# A nanobody against 2-C-methyl-D-erythritol 2,4-cyclodiphosphate synthase

The nanobody covers a largely helical surface, together with neighbouring strands and loops, on 2-C-methyl-D-erythritol 2,4-cyclodiphosphate synthase from Natranaerobius thermophilus. All structures and binding effects here are computed, not measured.

Target sequence: MRIGHGVDVHKLVKGEDLVLGGVQIPSDLGLKGHSDADVLIHAIMDAMLGSLALGDIGKHFPDDDPRYHQIDSKVLLKKTYQLITSYGYQLINLDSTIMAEKPKLAPYIDEMRITISDVLDLYPSQIGIKATTFEKLGFVGSGQGIMAQAVVLMERLY

Starting nanobody: QVQLQESGGGLVQPGGSLRLSCAASGRTLDDDPMSWFRQAPGKEREFVATALTGLDPRFYADSVQGRFTVSRDNAKNTVYLQMNSLKPEDTAVYYCAIVVRQPDGRLRRYWGQGTQVTVSS

This is the structural model for those sequences.
């Protein structure tokens, strides 16, 4: 068995959509990035790649590659998992935390779990997602950005 | 039952080229991950390359990056490995593999029989 860990951070700005876990969330601010800036999906992808020591998302989906410009992160997640399975591993489960002061994420957590499990052709019970504030401390607490972490557990295919 | 048949192996001089083919039968290729592995004498089977669905992305082991190109033709139920600038270190049996979701939801990997590639003066 192998573990992987991923961390990602994006700035909150006006004029961008907020997409987390493949779900568009009503918000005055959204996340800035080259893709849809889905910080949770990107942390999950880095965790998957890290589980096999394959580097990070930037190695496999470079920002300067026009194929990936403004791409839906759900597409990248699917391709990442297909790479992992082609190496001979599959996901047992993942757990994750979204660190955001606003908006409240609790109403959207189950939809994120369903969305991610559908992308990966897995069960929602394999996809753990939690949210927390930073108690108004630091860059998360002041509303400057959103952070996500993910941990994956992988098993070898027969 | 899916079955994989590799072909195109042989003896080649250093710096030469070979193209391997892997034909699938018993299943129409669709979104299934298909990959090339190789096993040198006395070593474990190692990942070489994978072709995911569509034109993108293709992934390579660091040792073959820039020299090997994997491609996929679902209409012909076939995946290919173009091997250029071959080195003696590339000598191995090359295997094709497919990952298939079983009815219980678990993934299983199926292998071809392998094709020998020998790079020697």
């Amino acid at each position: 068995m192998r573990i992987g860990h991923g961390v990602d951070v994006h700035k909150l700005v006006k004029g961008e959509d907020l997409v987390l876990g493949g779900v568009q969330i009503p918000s005055d601010l959204g996340l800035k990035g080259h893709s849809d800036a889905d910080v949770l999906i990107h942390a999950i992808m880095d965790a998957m790649l890290g589980s096999l020591a394959l580097g990070d998302i930037g190695k496999h989906f470079p920002d300067d590659d026009p194929r990936y410009h403004q791409i839906d992160s759900k597409v990248l997640l699917k391709k990442t998992y297909q790479l992992i399975t082609s190496y001979g591993y599959q996901l047992i489960n993942l757990d994750s935390t979204i660190m955001a002061e606003k908006p409240k994420l609790a109403p959207y957590i189950d939809e994120m779990r369903i969305t991610i499990s559908d992308v990966l052709d897995l069960y929602p019970s394999q996809i753990g997602i939690k949210a927390t504030t930073f108690e108004k401390l630091g860059f998360v607490g002041s509303g400057q950005g959103i952070m996500a972490q993910a941990v994956v557990l992988m098993e070898r295919l027969y | 039952q899916v079955q994989l048949q590799e072909s195109g192996g042989g003896l080649v001089q250093p710096g030469g080229s070979l193209r391997l083919s892997c034909a699938a039968s018993g299943r129409t290729l669709d979104d299934d991950p298909m990959s090339w592995f190789r096993q040198a004498p006395g070593k474990e089977r190692e990942f070489v390359a994978t072709a995911l669905t569509g034109l993108d992305p293709r992934f390579y082991a660091d040792s073959v990056q820039g020299r090997f190109t994997v491609s996929r033709d679902n209409a012909k139920n076939t995946v290919y490995l173009q091997m250029n600038s071959l080195k003696p270190e590339d000598t191995a049996v090359y295997y094709c593999a497919i990952v298939v979701r079983q009815p219980d939801g678990r993934l299983r990997r199926y292998w071809g029989q392998g094709t020998q590639v020998t790079v020697s003066s």

Numbering is sequential along each chain, not an antibody scheme. Every mutation is in the binder, and each design is compared with the parent, the best design so far.

## The three binding loops

How would binding shift with T53→P and G54→E in CDR2 and R101→K in CDR3? T53 grazes target K79, G54 has no steady partner, and R101 forms a salt bridge with target D121.

Result: It is predicted to strengthen, and this design becomes the parent. P53 meets target Q82, while E54 pairs with target K78 and hydrogen-bonds through its backbone to K79. K101 keeps the D121 bridge. An acid beside lysines plausibly helps, though no mutation is isolated.

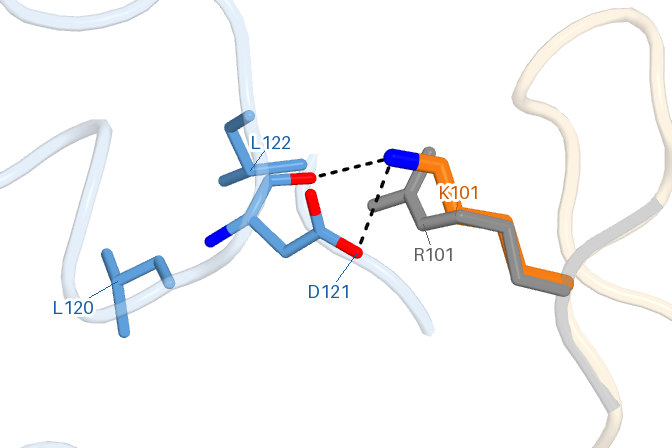
R101→K near target D121, with the old side chain gray, the new one orange and target residues blue. Here and below, any dashes link polar atoms that lie close in one sampled model; only those that persist from model to model count as bonds in the text.

Say we engineer S35→T into CDR1 and R109→Y into CDR3: gain, loss or no real change? S35 hydrogen-bonds to the backbone of target S86, and R109 brushes target S86–G88, L157 and Y158.

Result: A large predicted loss, with no reliable bound structure. Threonine's extra methyl may crowd a close hydrogen bond, or the tyrosine ring may fit poorly.

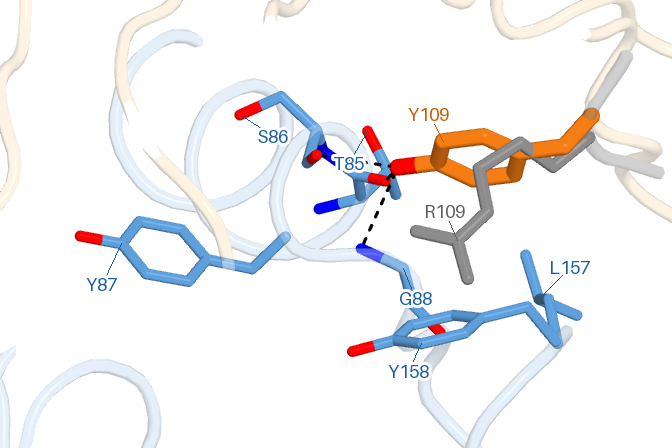
R109→Y beside target S86, Y87, L157 and Y158.

## CDR2 along the helical face

Do L52→G and E54→F in CDR2 make the binder less sticky? L52 lies against target K79 and Q82, and E54 bridges to target K78.

Result: Yes, much less sticky in the prediction, which settles on no clear placement. Glycine removes a hydrophobic side chain and phenylalanine removes a charge, and either could matter.

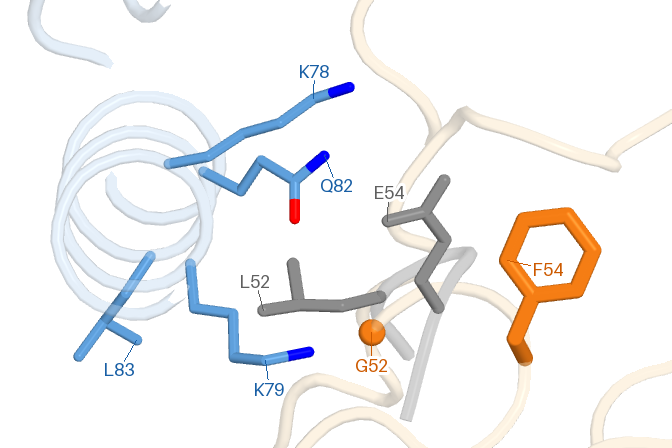
L52→G and E54→F near target K78, K79 and Q82.

What happens to binding with E54→L and L55→F? In the parent's CDR2, E54 pairs with target K78 and L55 rests on target K79.

Result: It is expected to weaken. L54 keeps the backbone bond to K79 but cannot form a salt bridge, and F55 reaches target I71 and V75 as well as K79. Framework D62 also loses its bridge to target K59. The added greasy contact apparently fails to repay the lost charge pairs.

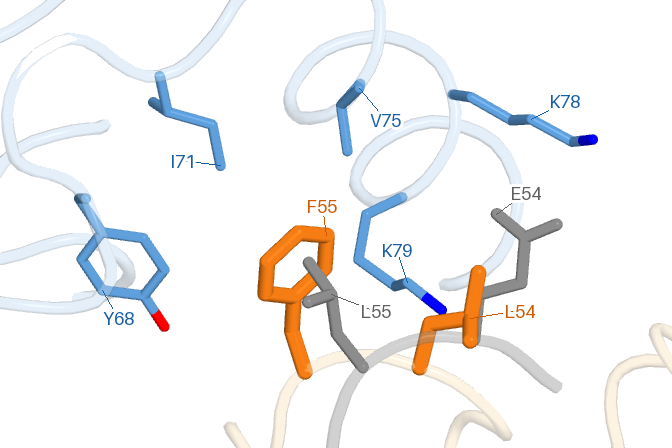
L55→F and E54→L among target I71, V75, K78 and K79.

Are L52→A in CDR2 and L107→V in CDR3 a gain, a loss or neither? L52 contacts target K79 and Q82. L107 sits against target T85, Q90 and L157, with a backbone hydrogen bond to Q90.

Result: A large computed loss, and the binding position becomes uncertain. Both replacements stay hydrophobic but are shorter, so reach may matter at one or both sites.

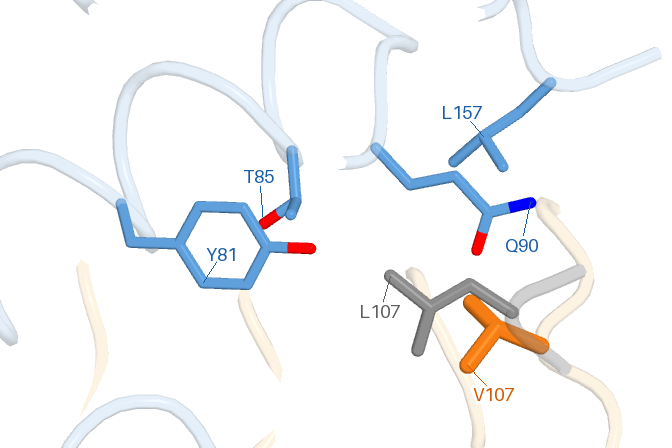
L107→V, overlaid on the parent's pose, near target T85, Q90 and L157.

With S35→H in CDR1 and L52→P in CDR2, is the binder less sticky? S35 bonds to the backbone of target S86, and L52 leans on target K79 and Q82.

Result: Yes, far less by prediction, with no dependable model of the complex. Histidine may be too bulky for serine's place, and proline both shortens the side chain and constrains the backbone.

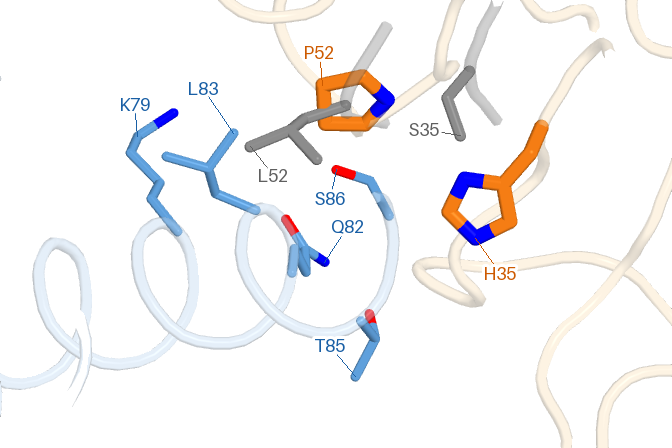
L52→P and S35→H near target K79, Q82 and S86.

How would binding respond to D56→G and P57→L in CDR2? D56 makes a backbone hydrogen bond to target R67, while P57 has no steady contact in this parent.

Result: It is predicted to strengthen greatly, and both mutations are carried forward. G56 keeps the R67 bond, and L57 nestles against target Y68 and K79. Binder E54 switches its bridge from target K78 to K79. Leucine probably suits the tyrosine ring and lysine's hydrocarbon stem, while glycine may let the loop settle.

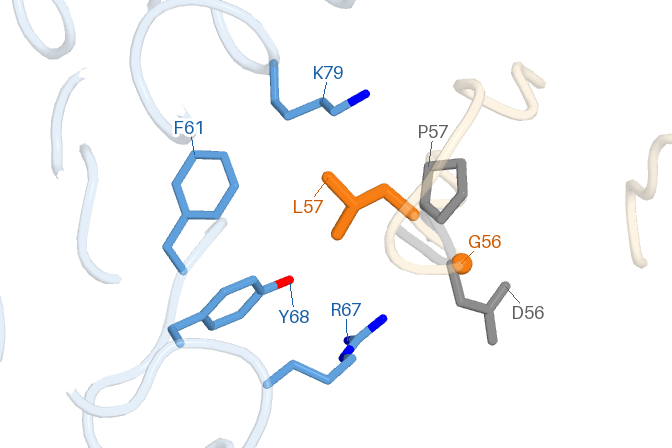
P57→L and D56→G beside target R67, Y68 and K79.

## CDR3 and the neighbouring loops

Say we introduce L57→S in CDR2 with V99→T and R106→I in CDR3: gain, loss or no change? L57 touches target Y68 and K79, V99 touches target T85 and L157, and R106 bridges to target E155.

Result: A large predicted loss. S57 hydrogen-bonds to K79 and T99 to the T85 backbone, while I106 finds no lasting partner. The new hydrogen bonds seem a poor trade for hydrophobic contacts and a salt bridge.

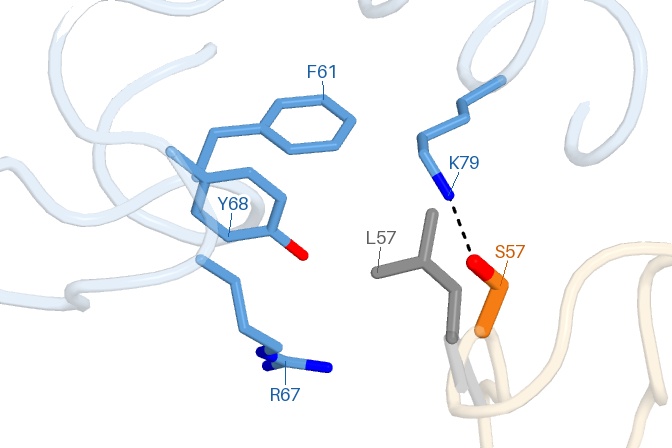
L57→S near target Y68 and K79.

Is the binder less sticky with D31→T in CDR1, T50→N in CDR2 and V99→I in CDR3? D31 bridges to target K78 and hydrogen-bonds to Q82. T50 rests against target S86, and V99 against T85 and L157.

Result: Yes, it is modelled as much less sticky, without a trustworthy pose. Lost charge or crowding by the larger residues could be responsible, but the causes cannot be separated.

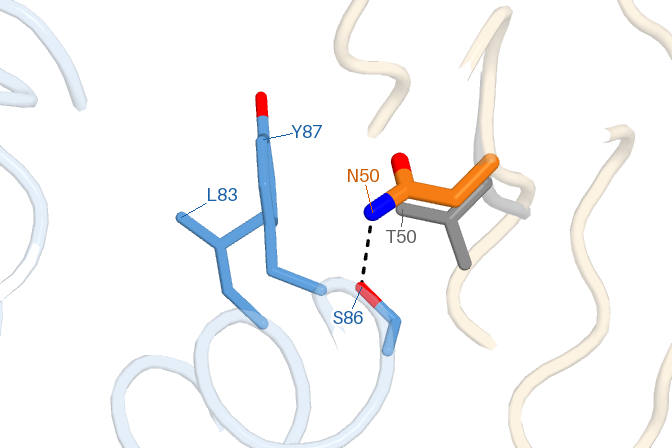
T50→N near target L83, S86 and Y87.

How would binding shift with L107→P and R109→K in CDR3? L107 contacts target T85, Q90 and L157 and bonds to Q90 through its backbone. R109 now lies on target L157 and hydrogen-bonds to its backbone.

Result: It is expected to weaken sharply. P107 keeps the same neighbours but loses the hydrogen bond, perhaps because proline has no backbone NH. K109 leaves L157 and only skims target S86–G88. Loosening this edge probably contributes.

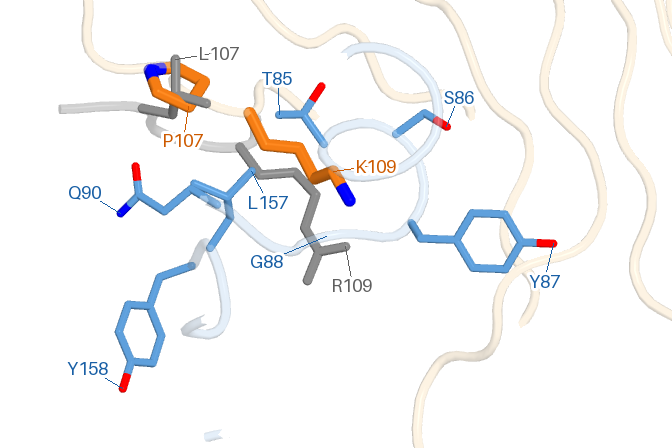
L107→P and R109→K near target T85, Q90, L157 and Y158.

## The loops around target K79 to Y87

Suppose CDR2 carries L52→D and E54→Y: gain, loss or little change? L52 touches target K79 and Q82, and E54 pairs with K79.

Result: A large predicted loss, leaving no credible docked structure. Moving the acid to position 52 does not preserve the interface, possibly because that site needs a nonpolar side chain.

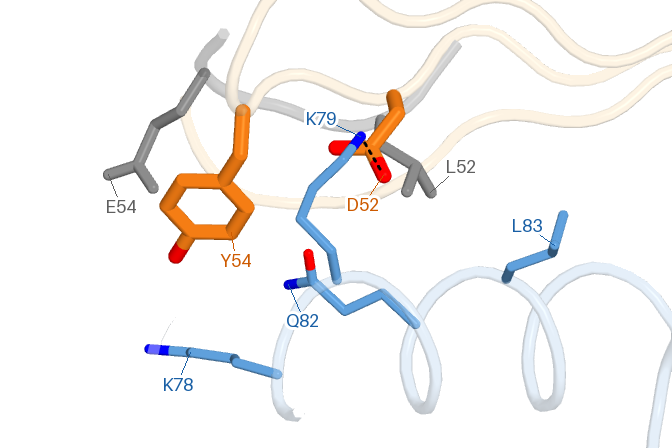
L52→D and E54→Y beside target K78, K79 and Q82.

Do P53→T and G56→N in CDR2, with K101→R in CDR3, reduce stickiness? P53 now only grazes target K79 and Q82, G56 bonds through its backbone to target R67, and K101 bridges to target D121.

Result: No, predicted stickiness is about equal, and the parent stays. T53 remains marginal, N56 keeps the backbone bond, and R101 still contacts D121, though without the salt bridge. These positions appear to tolerate some variation.

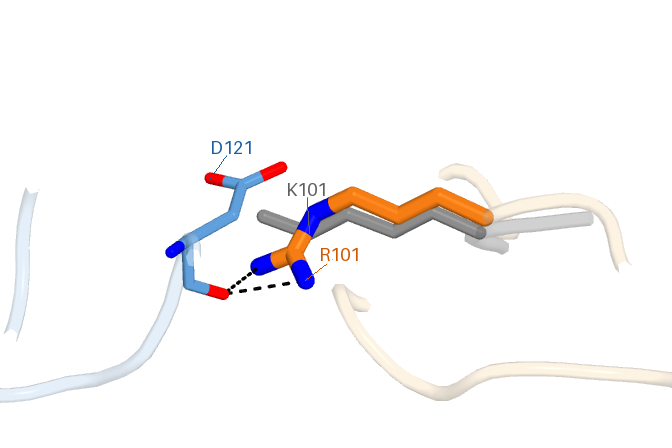
K101→R beside target D121.

What would P33→Q in CDR1 and L55→Y in CDR2 do to binding? P33 sits against target Q82 and S86. L55 touches target K79 and makes a backbone bond to R67.

Result: Binding is predicted to weaken. Q33 keeps Q82 and hydrogen-bonds to target T85 and S86, but Y55 has no stable contact, and binder D31 loses target K78 and Q82. The ring may fit this spot less well than leucine.

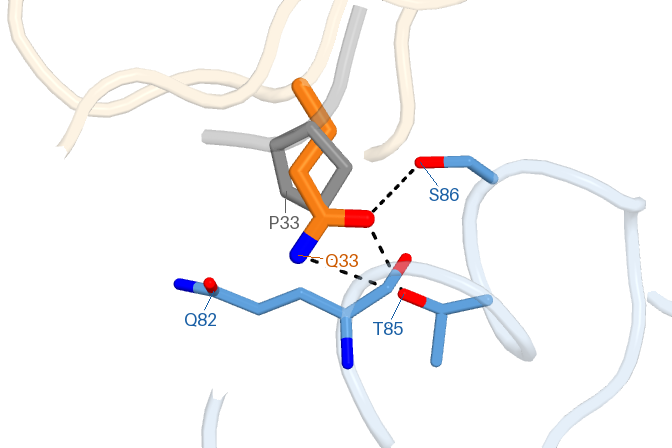
P33→Q near target Q82, T85 and S86.

Say we make F59→T in CDR2 and R106→Y in CDR3: gain, loss or neither? F59 lies against target H60 and L83, and R106 pairs with target E155.

Result: A large computed loss. T59 touches target Y87 instead, and Y106 merely brushes target Q90. Giving up both an aromatic contact and a charge pair likely explains it.

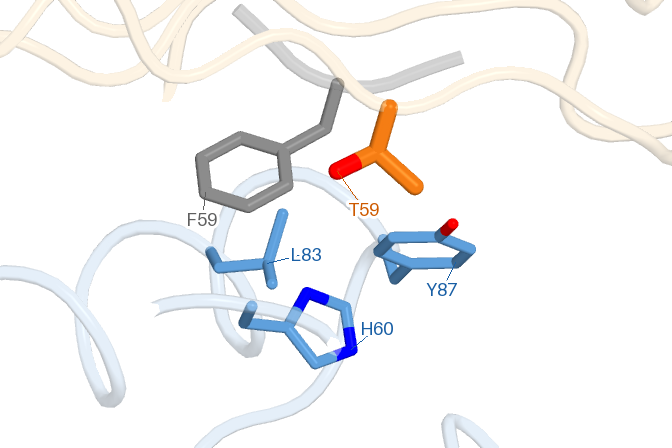
F59→T near target H60, L83 and Y87.

With P33→I in CDR1 and R109→M in CDR3, does the binder become less sticky? P33 contacts target Q82 and S86, while R109 rests on target L157 and bonds to its backbone.

Result: No, it is predicted to be stickier, and both mutations are kept. I33 adds target T85, and M109 lies across target G88, L157 and Y158. Framework F37 and W111 also reach Y158. Broader hydrophobic contact seems to outweigh lost polar bonds, including those of binder D31.

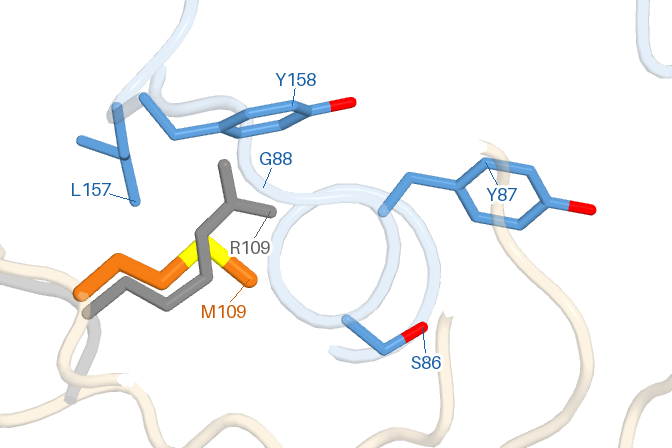
R109→M beside target G88, L157 and Y158.

## The whole interface

The best design carries P33→I, T53→P, G54→E, D56→G, P57→L, R101→K and R109→M. It is predicted to bind far better than the start, with a confidently modelled interface.

Final nanobody: QVQLQESGGGLVQPGGSLRLSCAASGRTLDDDIMSWFRQAPGKEREFVATALPELGLRFYADSVQGRFTVSRDNAKNTVYLQMNSLKPEDTAVYYCAIVVKQPDGRLRMYWGQGTQVTVSS

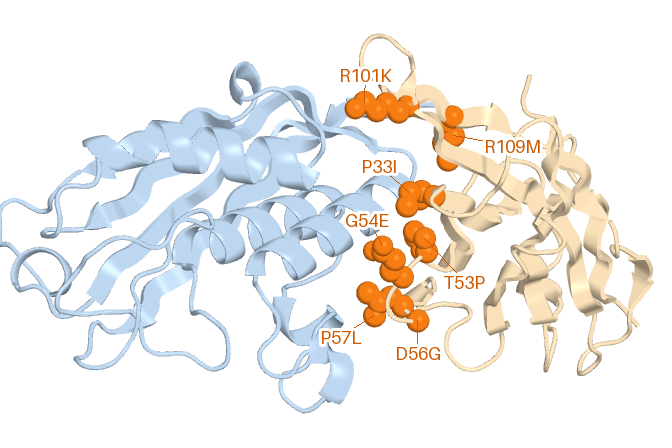
The final complex, with the target pale blue, the binder pale orange and side chains that differ from the start as orange spheres.

Mutations always came in groups, so single-position preferences are inferences. The predictions favor hydrophobic side chains along the target's helices: binder L52, L55 and L57 around target K79, I33 over Q82, T85 and S86, and F59 against H60 and L83. Framework F37 and F47 cover target Y87. Toward target L157 and Y158, they favor binder V99, L107 and flexible, uncharged M109.

They also favor complementary charges, with binder E54 and D62 facing target K79 and K59, and binder K101 and R106 facing target D121 and E155. Small S35 and the backbone of L107 supply hydrogen bonds to target S86 and Q90, while binder positions 53 and 56 look more forgiving.

The predictions argue against shrinking L52 or L107, enlarging S35, removing the charge at 54 or 106, placing aromatic rings at 55, or trading hydrophobic contacts at 57, 59 and 99 for small polar side chains.